Q: The target is the XRE-family helix-turn-helix domain of a bacterial DNA-binding transcriptional regulator: MPASSNLTLFGKTVRRLREELGYSQEELAERAGLHRNYVGGVERGERNIALDNIVKLAKALSVRSRDLFQSLP

The starting binder is a nanobody, numbered sequentially along its chain: QVQLQESGGGLVQPGGSLRLSCAASGFTFSKSNMYWVRQAPEKGLEWVSTIRYDGNIIYYKDSVKGRFTVSRDNAKNTLYLQMNSLKPEDAAQYYCATGAFGFLRGIAYRGQGTQVTVSS

This is the structural model for those sequences.
Amino acid sequence: MPASSNLTLFGKTVRRLREELGYSQEELAERAGLHRNYVGGVERGERNIALDNIVKLAKALSVRSRDLFQSLP
Amino acid sequence: QVQLQESGGGLVQPGGSLRLSCAASGFTFSKSNMYWVRQAPEKGLEWVSTIRYDGNIIYYKDSVKGRFTVSRDNAKNTLYLQMNSLKPEDAAQYYCATGAFGFLRGIAYRGQGTQVTVSS
Repeated sequence: MPASSNLTLFGKTVRRLREELGYSQEELAERAGLHRNYVGGVERGERNIALDNIVKLAKALSVRSRDLFQSLP
Repeated sequence: QVQLQESGGGLVQPGGSLRLSCAASGFTFSKSNMYWVRQAPEKGLEWVSTIRYDGNIIYYKDSVKGRFTVSRDNAKNTLYLQMNSLKPEDAAQYYCATGAFGFLRGIAYRGQGTQVTVSS
């Protein structure tokens, strides 16, 4: 299986959690201390995510970091 | 204390429509994001829609986009869900909710629910 399918699954989880909370990508980026373009790329599975950014996203989404991995093997 | 009361459920044929209402009290409705969630028998809670406190940001679960419309009337402290083109898979107990920070961490407040049944 290509590595990009893991990034796509991860990105879909980030998008779902963001939408459930009612945040735009810009609002999530602001809360996480990231650029909007970075958040967009993560959600589309186009970026391989550094650990610190995973932690920032989890905090901004009010979840534990492990919750972002629910769809991965 | 937070109170949420759903109404408007019922039995419809596939392709039919229903409009659900949620009467809210005990909190500042106009400053609260609101959610619709549903639960089919022996299944977990499923997120359906989120509407921001001002009504300007709305998101839907992919399977209901184009068929469901959430709205709110902040003057009446009421949340609505217009459900069109109903399918058997939409049958569930529907709840309005607030205070949630994602389903992975749970929902803080929800009502008693209203049943939607879709049968041929």

Where does it sit?

A: On the target's helix from Arg15 to Leu21, the following loop, and a second stretch around Ser62 and Val63. All structures and binding outcomes here are computed predictions, not laboratory measurements. Each mutant is compared with its parent, the best design so far.

Q: Is Y59L with L104N predicted to strengthen or weaken binding?

A: To weaken it. In CDR2, Tyr59 hydrogen-bonds to the target's Arg18 and Tyr23 backbone; in CDR3, Leu104 rests against the target's Leu17, Asp67 and Gln70. The mutant has no reliable pose, but losing a hydroxyl and a nonpolar contact could both hurt.

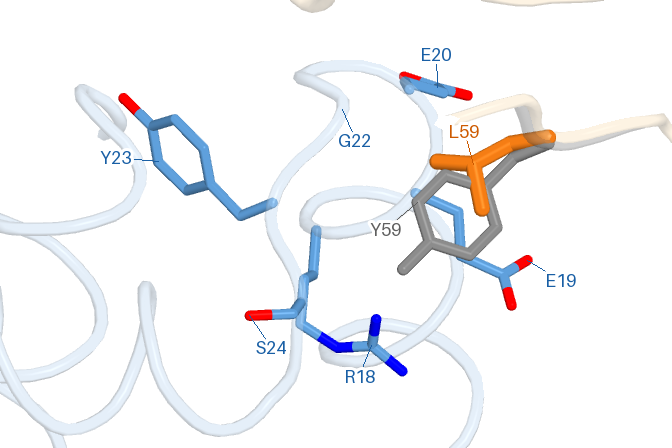
Y59L on the parent's pose near target Arg18 and Tyr23, with the old side chain gray, the new orange and target residues blue. Throughout, dashed lines are the polar contacts of just the one model drawn; the text counts only contacts that most of the models share.

Q: Is the N33G, T50N mutant a stronger binder than the parent?

A: No, it is predicted to be weaker, and its placement is uncertain. Asn33 in CDR1 only grazes target Leu21, while Thr50 in CDR2 fits against target Glu20 and hydrogen-bonds to its backbone. Either substitution could disturb this fit at the helix end.

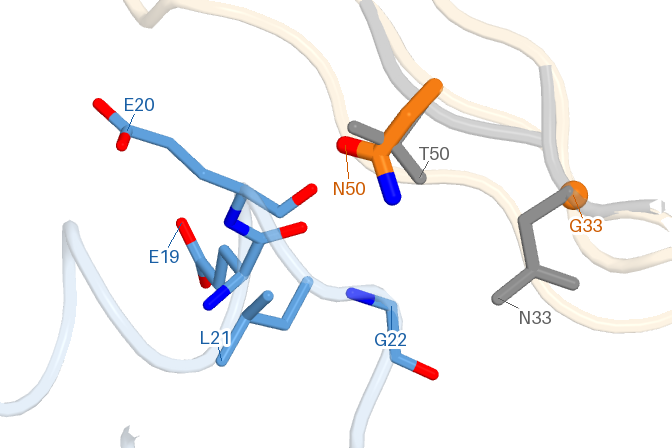
T50N and N33G on the parent's pose, beside target Glu20 and Leu21.

Q: Were the binder to carry Y35R and G102P, how would it fare?

A: Likely better, so both are kept. Arg35 in CDR1 brushes target Glu20, as tyrosine does, and position 102 in CDR3 shifts its faint contact from target Glu20 to Ser62. These contacts explain little, though arginine may suit the acidic neighbor and proline may stiffen the loop.

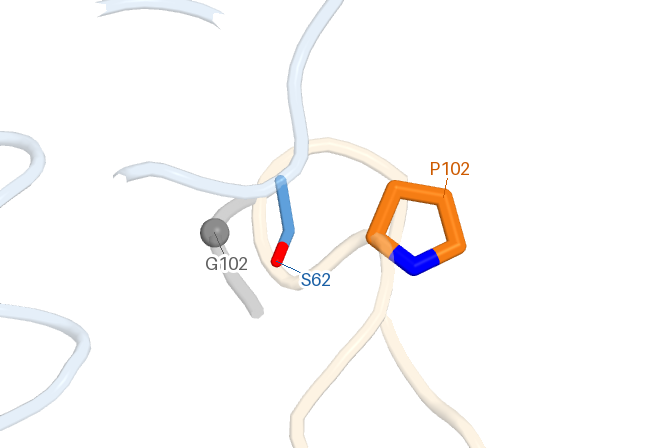
G102P near target Ser62, with the old binder laid onto the new pose.

Q: Should A100L with F103I strengthen or weaken binding?

A: It is predicted to strengthen it, and this becomes the parent. In CDR3, Leu100 replaces a marginal contact with a backbone hydrogen bond to target Ser62. Position 103 trades packing against target Leu17 for a backbone bond to Glu20. Together they may seat the loop's main chain better.

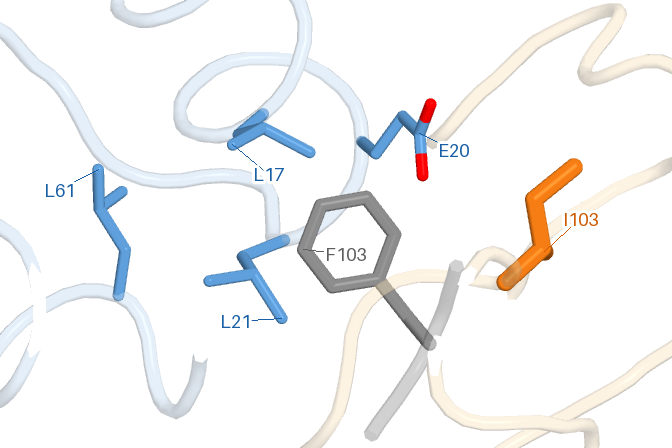
F103I among target Leu17, Glu20, Leu21 and Leu61.

Q: Does S32Y with F101Y make a stronger binder?

A: No, an equivalent one by prediction, so the parent stays. Neither residue at binder position 32 holds a steady contact. Phe101 leans on target Ser62, while Tyr101 merely skims it and Leu21, at no apparent net cost.

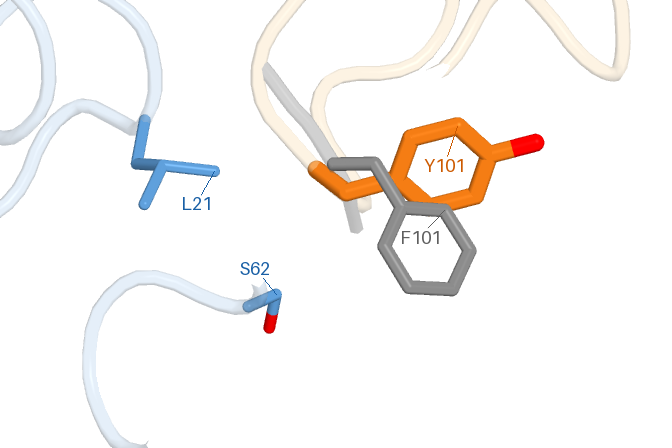
F101Y beside target Leu21 and Ser62.

Q: How would Y59A with L104Y fare?

A: Likely far worse, with no dependable pose. Alanine removes the ring lying across target Glu19, Gly22 and Tyr23, along with its hydrogen bonds. Tyrosine may also be too bulky for Leu104's place against target Leu17, Val63 and Asp67.

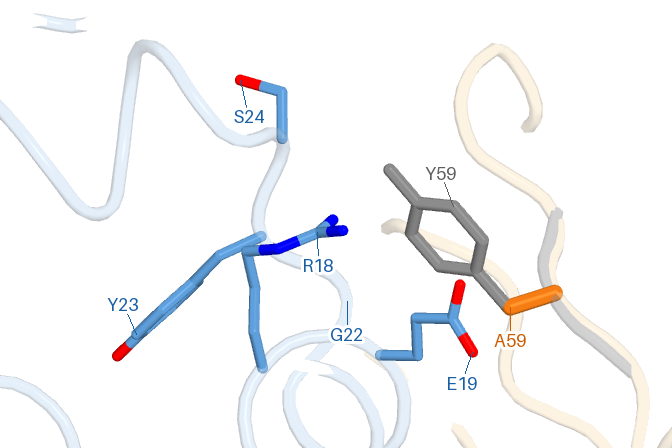
Y59A on the parent's pose, near target Arg18, Glu19 and Tyr23.

Q: Is R52Y with L100W expected to strengthen or weaken binding?

A: To weaken it greatly. The parent's Arg52 in CDR2 only grazes target Gly22, and Leu100 bonds through its backbone. The mutant cannot be placed confidently; the large rings may not fit, but the contacts leave the cause open.

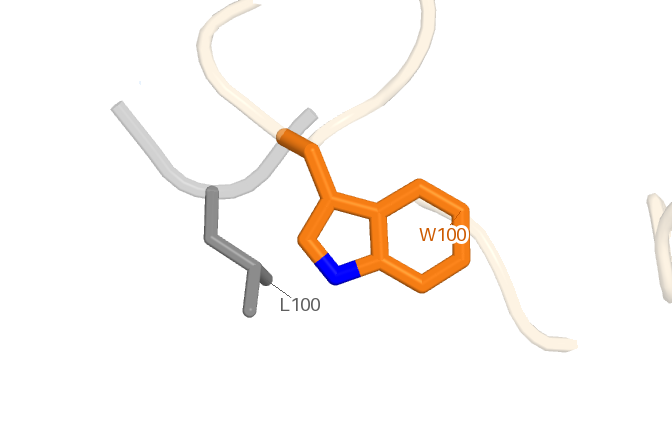
L100W on the parent's pose, with no target residue close enough to draw.

Q: Is the F101L, P102L mutant stronger?

A: No, it is modelled as equivalent and is not kept. Leu101 lets go of target Ser62. The parent's Pro102 nestles among target Leu17, Leu21, Ser62 and Val63, whereas Leu102 covers Leu17, Glu20 and Leu21. Binder Arg35 gains a salt bridge to target Glu20, so gains may offset losses.

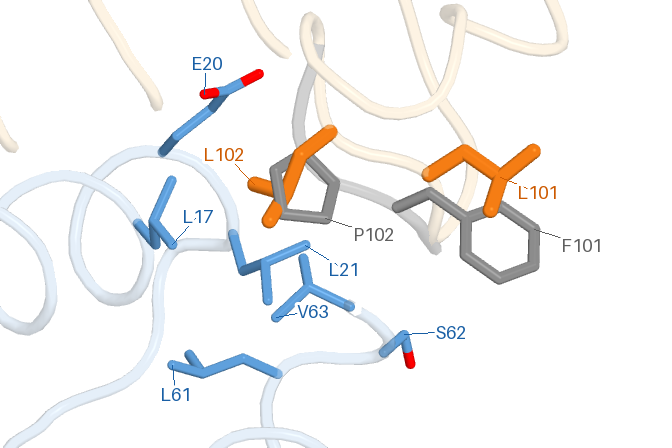
P102L and F101L near target Leu17, Leu21 and Ser62.

Q: With F101N and L104E, how would the binder do?

A: Likely worse. Asn101 makes only glancing contacts, Glu104 holds none steadily, and Pro102 loses its packing against target Leu17, Leu21 and Val63. A carboxylate plausibly suits neither that nonpolar patch nor the target's nearby Asp67, though N101 may share the blame.

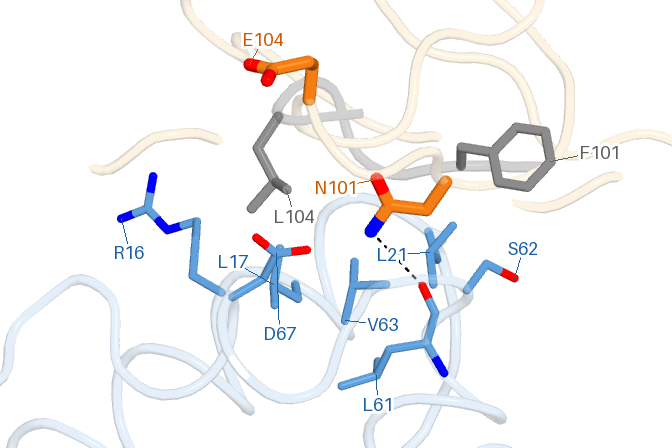
L104E and F101N near target Leu17, Val63 and Asp67.

Q: Does N33I with R105N strengthen or weaken predicted binding?

A: It weakens it sharply. In this parent, Asn33 hydrogen-bonds to the backbone of target Leu21, which isoleucine's side chain cannot do. In CDR3, Asn105 retains arginine's bond to the target's Ser62 backbone but loses its packing against Val63. A new salt bridge from binder Arg52 to target Glu27 does not compensate.

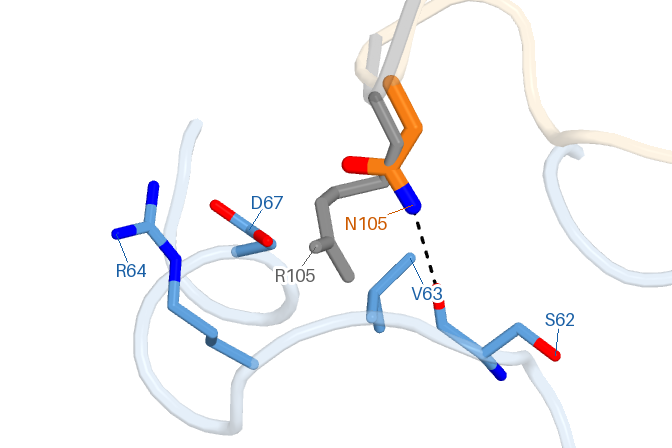
R105N beside target Ser62, Val63 and Arg64.

Q: Is N33I with R105Q stronger than the parent?

A: No, it is predicted to be far weaker. The bond to target Leu21 goes again, and Gln105 loses the one to target Ser62. The shared N33I is suspect, but both mutants also remove Arg105, so neither position is isolated.

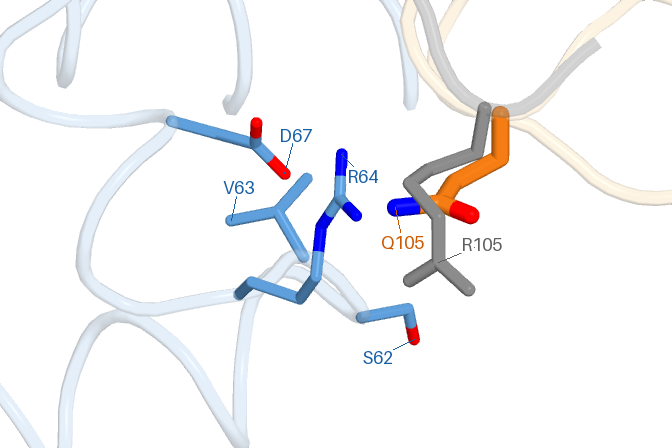
R105Q near target Ser62, Arg64 and Asp67.

Q: How would a binder carrying R52N and I103H compare?

A: Likely far worse, with its pose unresolved. The parent's Ile103 bonds through its backbone to target Glu20, and a polar ring might unsettle that arrangement. Losing Arg52 may also matter despite its slight contact.

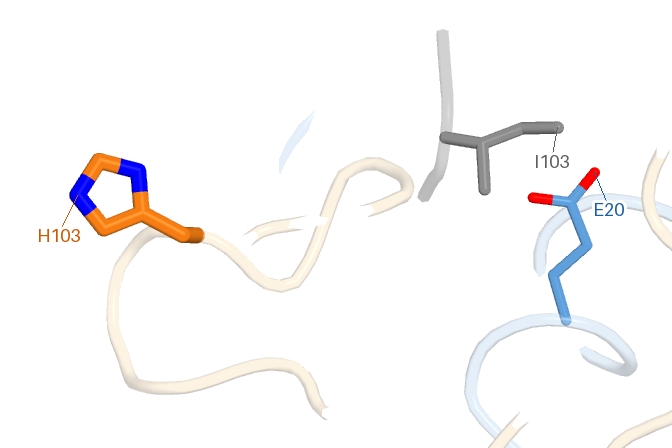
I103H on the parent's pose, beside target Glu20.

Q: Is F101Y with I103L predicted to strengthen or weaken binding?

A: To weaken it. Tyr101 loses the packing against target Ser62, yet Leu103 keeps the bond to target Glu20 and adds packing against Leu17, Val63 and Asp67. The contacts do not explain the drop, though F101Y's earlier neutral pairing hints that isoleucine's shape matters.

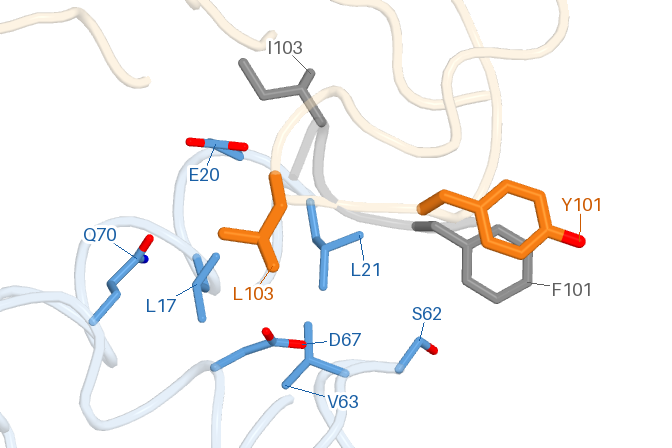
I103L and F101Y near target Leu17, Glu20 and Ser62.

Q: Is the R35L, T50F mutant a stronger binder?

A: No, far weaker by prediction, with no trustworthy pose. The parent's Thr50 hydrogen-bonds to the backbone of target Glu19 and Glu20; phenylalanine lacks the hydroxyl and may crowd the helix. Leu35 also removes a positive charge near target Glu20.

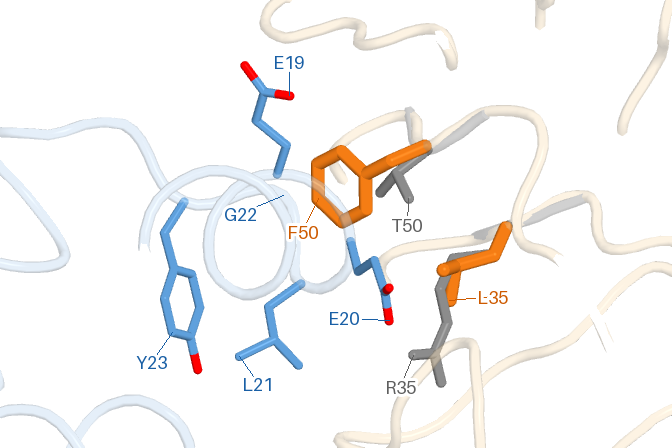
T50F and R35L on the parent's pose, near target Glu19, Glu20 and Leu21.

Q: Were it to carry N33D and R52L, how would it fare?

A: Likely far worse, and it cannot be reliably placed. Aspartate lacks the amide that Asn33 probably offers to the carbonyl of target Leu21. Every mutant replacing binder Arg52 also falls steeply, although always with a second substitution.

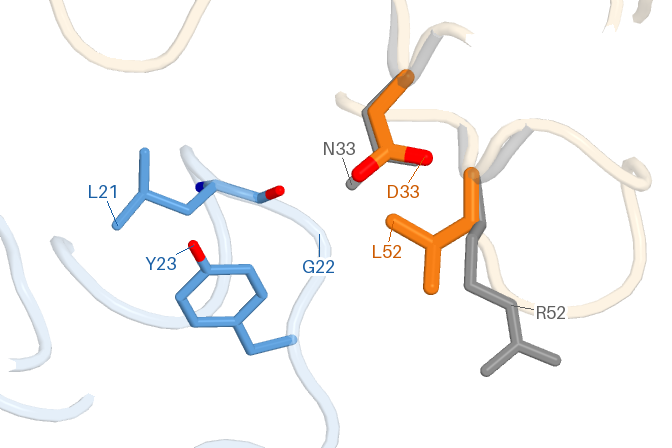
N33D and R52L on the parent's pose, near target Leu21, Gly22 and Tyr23.

Q: Is S32N with I57R expected to strengthen or weaken binding?

A: To strengthen it, so both are carried forward. In CDR2, Arg57 settles against target Ser24, which isoleucine hardly reaches, and binder Arg35 gains a bond to the target's Glu20 backbone. Asn32 makes no steady contact, but an indirect contribution remains possible.

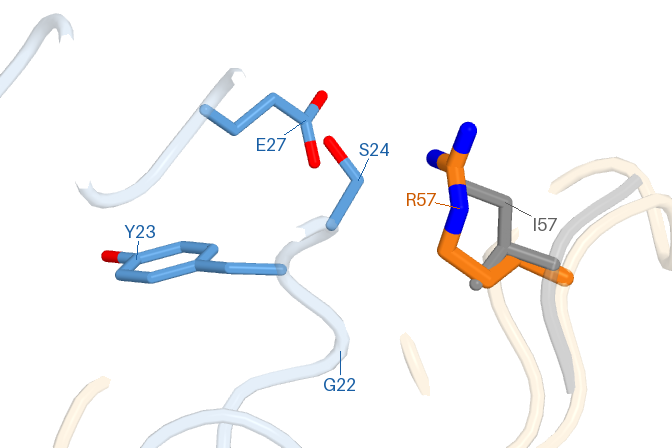
I57R near target Ser24 and Glu27.

Q: Which design is best overall?

A: The one combining S32N, Y35R, I57R, A100L, G102P and F103I. It is predicted to bind far better than the start, with moderate confidence in its interface: QVQLQESGGGLVQPGGSLRLSCAASGFTFSKNNMRWVRQAPEKGLEWVSTIRYDGNRIYYKDSVKGRFTVSRDNAKNTLYLQMNSLKPEDAAQYYCATGLFPILRGIAYRGQGTQVTVSS

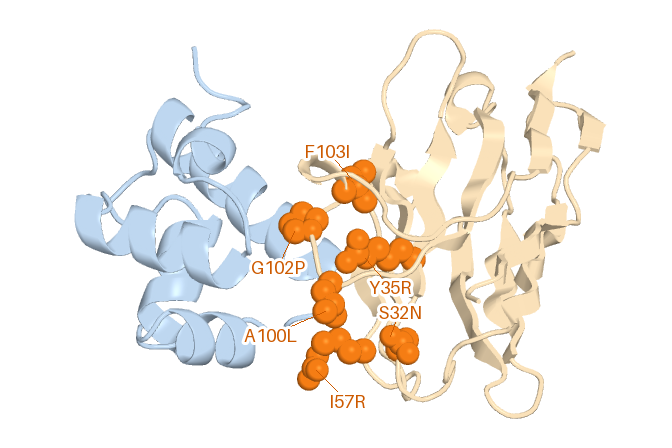
The final complex, with the target pale blue, the binder pale orange and the substituted side chains as orange spheres.

Q: What does this target want from a binder?

A: The predictions favor hydrogen bonds to the target's backbone from Glu19 to Tyr23, supplied by the binder's Asn33 amide, Arg35, small hydroxyl-bearing Thr50 and aromatic Tyr59. Binder Arg57 reaches target Ser24, while framework Trp47 lies against the helix and framework Asp62 pairs with target Arg15.

In CDR3, they favor nonpolar Pro102 and Leu104 over the target's Leu17, Leu21 and Val63 patch, with Leu100, Ile103 and Arg105 alongside. Binder positions 32 and 101 appear more tolerant. They disfavor mutants that strip those hydrogen bonds, replace Arg52, put large rings at 50 or 100, or make 104 polar. Because the substitutions come in pairs, each single-position preference remains an inference.